Student: What are we starting from, and how does it sit?

Tutor: A nanobody against a MazF family transcriptional regulator from Nitrospirota. Every structure and binding effect here is predicted by computation rather than measured.

Student: Here are the chains, numbered sequentially rather than by an antibody scheme.

Target: MTSYDRGDVVLATLPFSGLTGIKQRPAVVVSAPHPSVDLLLLPPTSKLEHLQLGEFALADWKAAGLLFPSAIKRGLFTLDSARINRRFGRLTTADQEGLNRALRLWLGL

Starting nanobody: QVQLQESGGGLVQAGGSLRLSCAVSGSTSNINILDWYRQAPGKQRELVASLYSGGSTYYADSVKGRFTITRDNAKNTVYLQMNSLKPEDTAVYYCHALEMLSDGIIVTISYWGQGTQVTVSS

In silico complex, binder last:
Amino acid sequence: MTSYDRGDVVLATLPFSGLTGIKQRPAVVVSAPHPSVDLLLLPPTSKLEHLQLGEFALADWKAAGLLFPSAIKRGLFTLDSARINRRFGRLTTADQEGLNRALRLWLGL
Amino acid sequence: QVQLQESGGGLVQAGGSLRLSCAVSGSTSNINILDWYRQAPGKQRELVASLYSGGSTYYADSVKGRFTITRDNAKNTVYLQMNSLKPEDTAVYYCHALEMLSDGIIVTISYWGQGTQVTVSS
């Protein structure tokens, strides 16, 4: 079973432009389960300054499985679920509500 | 860099117990998660247990209530206590460390031990 639910925090293998090696990054799953294997992801950042409209700091980044205070910023990715290494955290209900508010703003819903 | 060395594997009868050890050395300050994985012949490697830096744990359903992951910080050693062992627990067990680094973006680096064989006879 490789089903990932919205609000899960996963390790994703993301490409980098230009240089060097395969890297894994944490990312929040924002898509609902779908017959397609592709996921919509938001990678958190440790840059907490200058949050723009809808961007927010996680209230409980430890529940998300993160070692650092982290924020969700605008920057959706689509990724094949085969590039997900594992689930290792989940946003709390409060942080999922913050995520919901951000997505509504960014997607014009 | 992080180095991991497993020990404590072996042959044990069903219903028995083993304790695996993983000595962790090197630069350990940014290790976010310490895991045990296992791989049985012909199967994909699977996550067995995790210990997060904040103290929370995760266990695969197949081992809940039987396996316990712990850490001795003074010895920089992670343990997997395996009780009530079953033949289906037979596998090579791997220690894994996940280092989490940040320079604006958050990235992780995996480190793996060499593995230790656990064989559970019926």

Tutor: The binder's CDR3 pairs backbones with target Q24 through T108, while M100 rests against target L66, L67, F68 and F88. From CDR1 and CDR2, I33 and Y52 meet target F88, D35 forms a salt bridge with target R86, and S50 hydrogen-bonds to that arginine.

Student: What does G54->D in CDR2 do?

Tutor: It is predicted to be tolerated. Neither residue makes lasting contact with the target, so the charge presumably faces solvent. We keep G54.

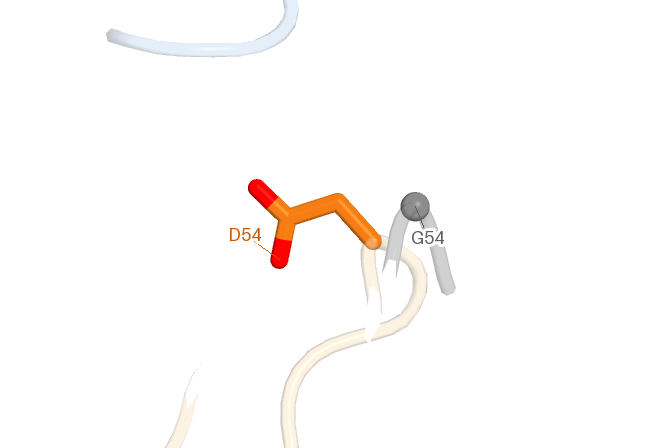
G54->D has no target residue near enough to draw; close-ups show old side chains in gray, new ones in orange and target residues in blue. The close-ups each come from a single predicted structure, whose polar contacts are dashed; some don't hold up in repeat predictions, and the text doesn't count them.

Student: And its neighbor, S53->V?

Tutor: The variant ranks about the same. Both side chains only graze target L67, and S53 stays.

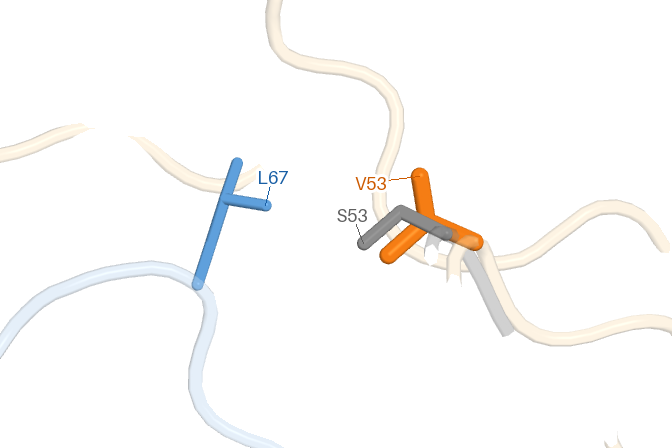
S53->V beside target L67.

Student: What about I33->Y in CDR1?

Tutor: Computed binding goes up. Isoleucine meets only target F88, whereas tyrosine also reaches G65 and R86 and hydrogen-bonds to the F88 backbone. Binder Y52 shifts from F88 toward target K62 and L66. The larger ring probably covers this patch more fully, and Y33 enters the working design.

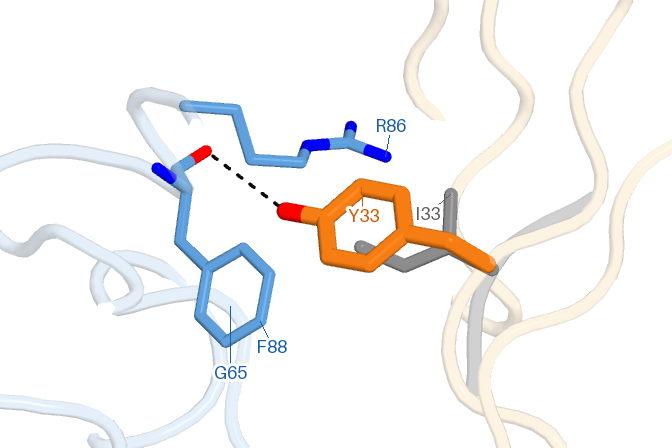
I33->Y with target G65, R86 and F88.

Student: How does N32->Y fare next door?

Tutor: It is a far poorer predicted binder. Tyrosine keeps asparagine's contact with target L67 and hydrogen bond to the G65 backbone, and adds F88. However, binder Y33 loses its hydrogen bond, and Y52 loses contact with target K62 and G65. The neighbors may be displaced, though that hardly explains so large a drop. N32 stays.

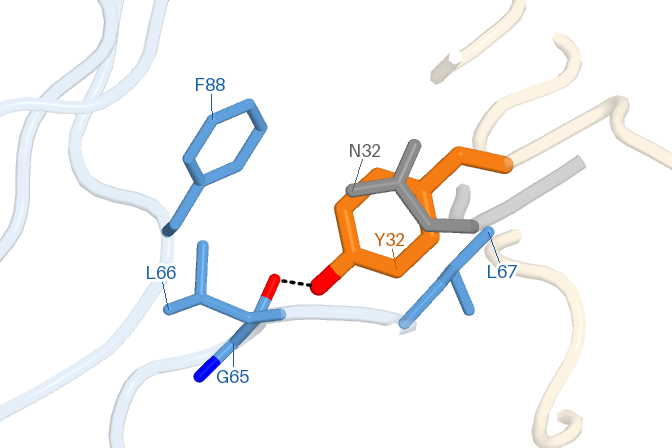
N32->Y among target G65, L66, L67 and F88.

Student: And T108->V in CDR3?

Tutor: That is predicted to be advantageous. Valine keeps the backbone pairing with target Q24 and the contact with L11, and now nestles against Q24 too. Replacing a hydroxyl with a methyl likely suits the greasy surface around L11. V108 joins the working design.

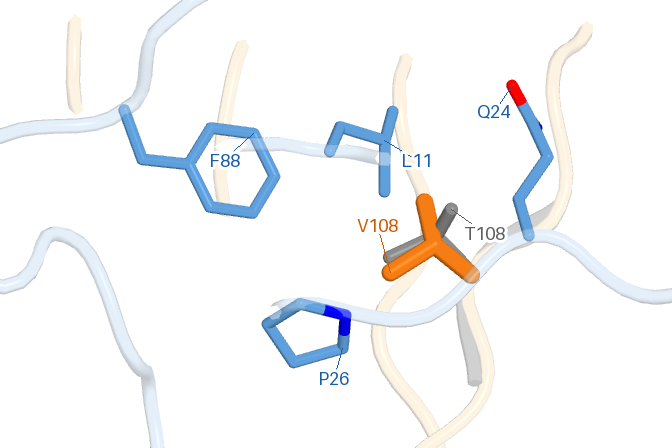
T108->V with target L11, Q24, P26 and F88.

Student: What happens with S102->A?

Tutor: Computed binding holds steady. The hydrogen bond to target S46 disappears while contact with F68 remains, suggesting that bond contributes little. The working design is unchanged.

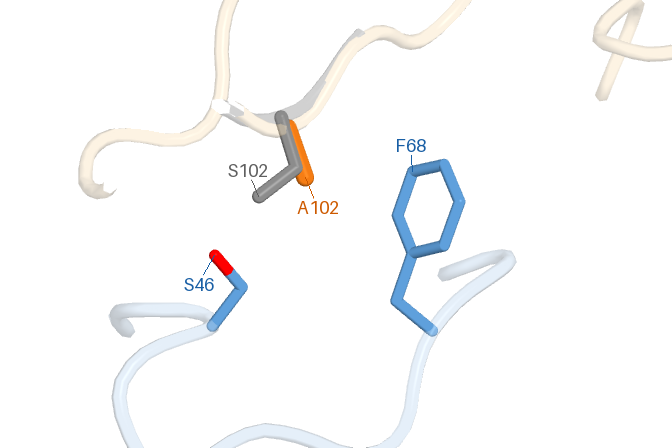
S102->A near target S46 and F68.

Student: Suppose N30->D, I31->V, S50->A and G104->P come together?

Tutor: The variant ranks far worse and is dropped. Positions 30 and 31 lose their faint contact with target L67, and A50 cannot hydrogen-bond to R86. Glycine's backbone bond to target T45 also goes, perhaps because proline has no amide hydrogen and stiffens the loop. No single change can be blamed.

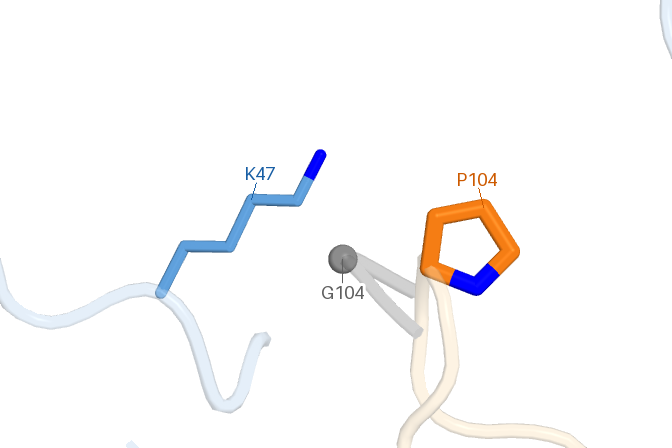
G104->P beside target K47.

Student: What of I31->P, D35->R, V108->D and S110->A?

Tutor: The set is predicted to be severely damaging, with no reliable placement on the target, so it is discarded. Plausibly, arginine at 35 repels its former partner, target R86, and aspartate at 108 puts charge against L11. Alanine also lacks the hydroxyl that S110 offers target Q24.

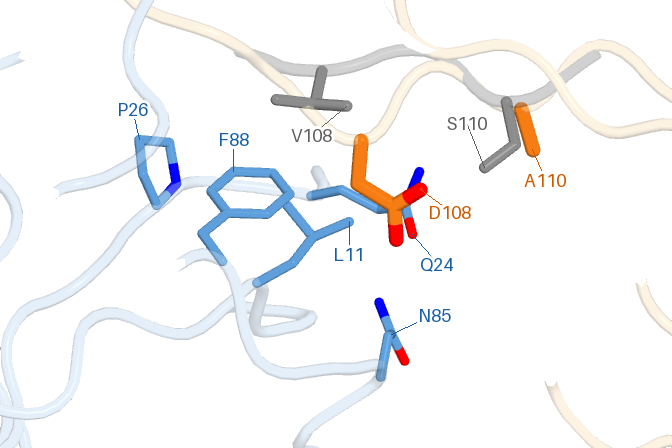
V108->D and S110->A laid onto the earlier design's pose, near target L11, Q24 and P26.

Student: Back at 102, what does S102->R do?

Tutor: It ranks about level with the working design. Arginine lies against target S46 and F68, without serine's hydrogen bond, and binder G104 loses its bond to T45. The position seems permissive, and serine stays.

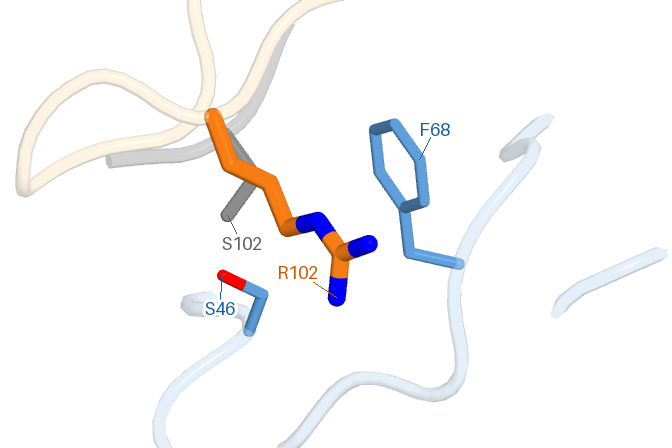
S102->R with target S46 and F68.

Student: And N32->D, Y33->F, S102->I and V108->K?

Tutor: Computed binding falls sharply, and we carry none forward. The binding arrangement is too uncertain to read contacts from. Charges at 32 and 108 might sit badly beside target L67 and L11, and F33 lacks tyrosine's hydroxyl, but these remain guesses.

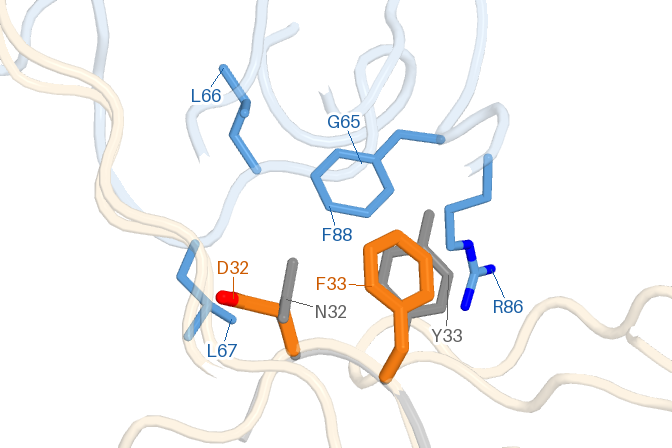
Y33->F and N32->D laid onto the earlier design's pose, near target G65, L67, R86 and F88.

Student: How about Y52->F, I106->L, V107->P and V108->L?

Tutor: This is a much poorer predicted binder, again without a dependable pose, and is set aside. In the working design, I106 and V108 make backbone hydrogen bonds to target R25 and Q24. A proline between them could distort that strand, though the other changes may contribute.

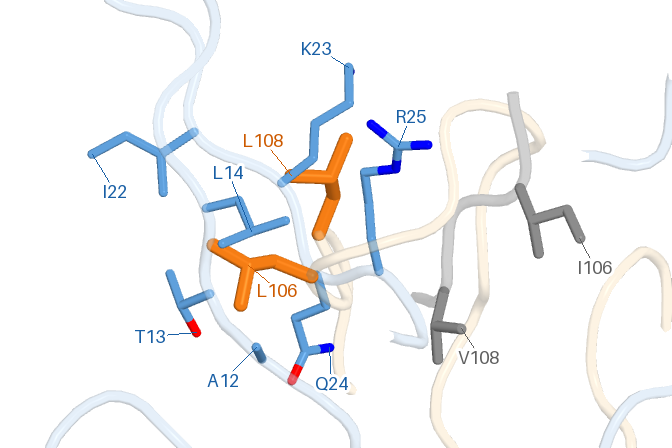
I106->L and V108->L laid onto the earlier design's pose, near target K23, Q24 and R25.

Student: What about L101->V in CDR3?

Tutor: It is predicted to be tolerated. Either residue merely brushes target F68, so side-chain length seems to matter little. L101 remains.

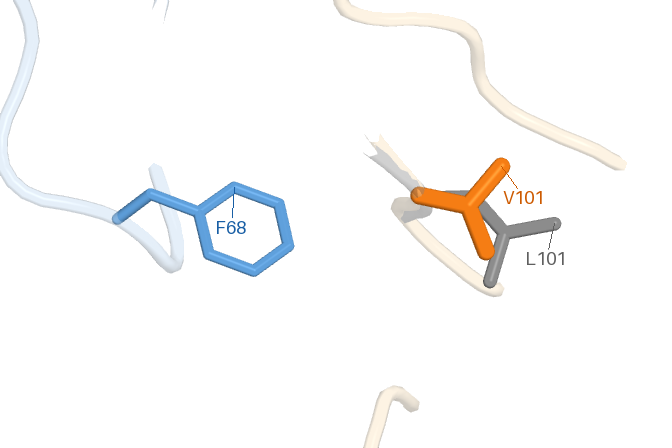
L101->V beside target F68.

Student: And N32->S, Y52->W, G104->E and I106->L?

Tutor: Together they rank far worse and are not kept. Backbone-mediated hydrogen bonds vanish at all four positions: to target G65, L66, T45 and R25, respectively. L106 keeps P26 but trades T45 and S46 for P44 and L66. The combined losses probably loosen the interface.

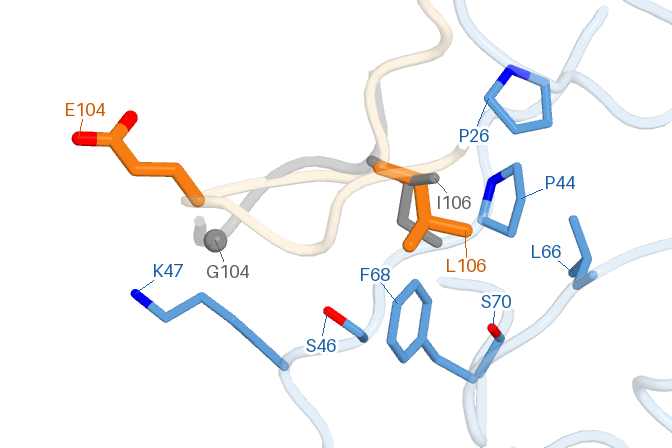
I106->L and G104->E near target P26, P44, S46 and K47.

Student: What follows from Y33->I, S50->H, Y52->H and L101->Y?

Tutor: Computed binding drops steeply, so the working design stands. I33 retains only target F88, undoing the earlier gain. H50 still hydrogen-bonds to R86, H52 bonds to the G65 backbone instead of L66, and Y101 only skims F68. Two hydrogen bonds from CDR3 to target Q24 also disappear, so the reversal may be only part of the cause.

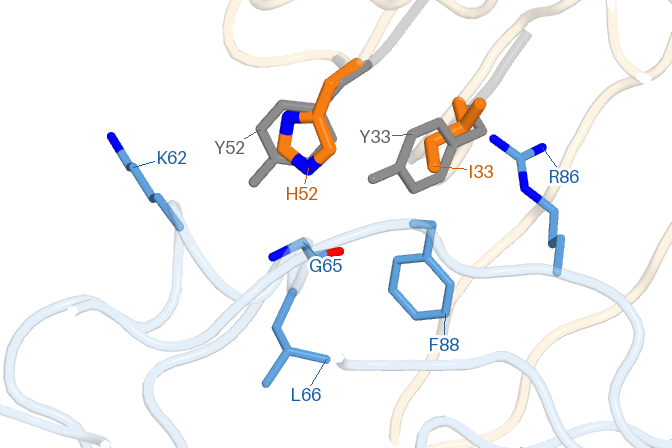
Y52->H and Y33->I near target G65, L66, R86 and F88.

Student: And V107->L in CDR3?

Tutor: The ranking is essentially unchanged. Leucine keeps target K23 and reaches R25, but the extra contact brings no predicted benefit. V107 stays.

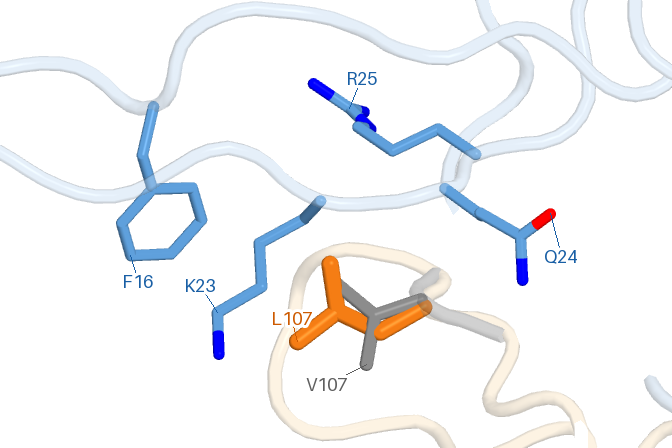
V107->L with target F16, K23, Q24 and R25.

Student: What about N32->F, S53->V, Y58->E and S102->A?

Tutor: This is a better predicted binder and becomes the working design. F32 gives up the hydrogen bond to target G65 and lies against L67 and F88, while binder Y52 now bonds to the G65 backbone. V53 still grazes L67, A102 keeps F68 without the S46 bond, and position 58 remains out of steady contact.

Since V53 and A102 were neutral alone, F32 is a plausible contributor, but it is never isolated. Tyrosine there fared badly, perhaps through its hydroxyl or its different neighbors. Y33 loses its hydrogen bond here too, so that bond appears dispensable.

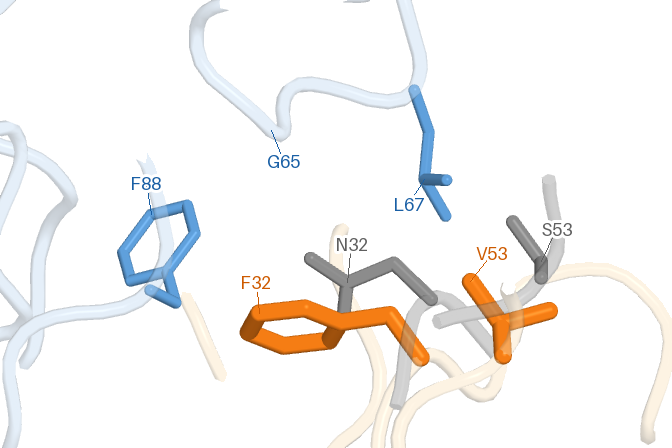
N32->F and S53->V near target G65, L67 and F88.

Student: Which design is best overall?

Tutor: That one, with F32, Y33, V53, E58, A102 and V108. It ranks far better than the start, with a confidently predicted interface.

Final nanobody: QVQLQESGGGLVQAGGSLRLSCAVSGSTSNIFYLDWYRQAPGKQRELVASLYVGGSTEYADSVKGRFTITRDNAKNTVYLQMNSLKPEDTAVYYCHALEMLADGIIVVISYWGQGTQVTVSS

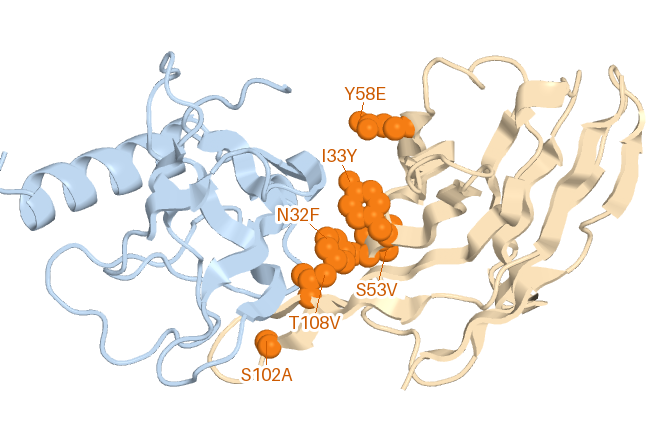
The final complex, with the target pale blue, the binder pale orange and side chains that differ from the start as orange spheres.

Student: So what does this target want from a binder?

Tutor: The predictions favor nonpolar cover over target L67, F68 and F88, supplied by binder F32, Y33 and M100. Target R86 is met by acidic D35, with hydrogen bonds from S50 and framework Y37. CDR3 does well with backbone pairing to target Q24, valine at 108 against L11, I106 against P26, and glycine at 104 beside T45 and S46. Binder positions 53, 54, 101, 102 and 107 accept the single changes tried.

They disfavor tyrosine at 32. Less certainly, since these appear only in combinations, they argue against a positive charge at 35, charges at 32 or 108, and proline at 104 or 107.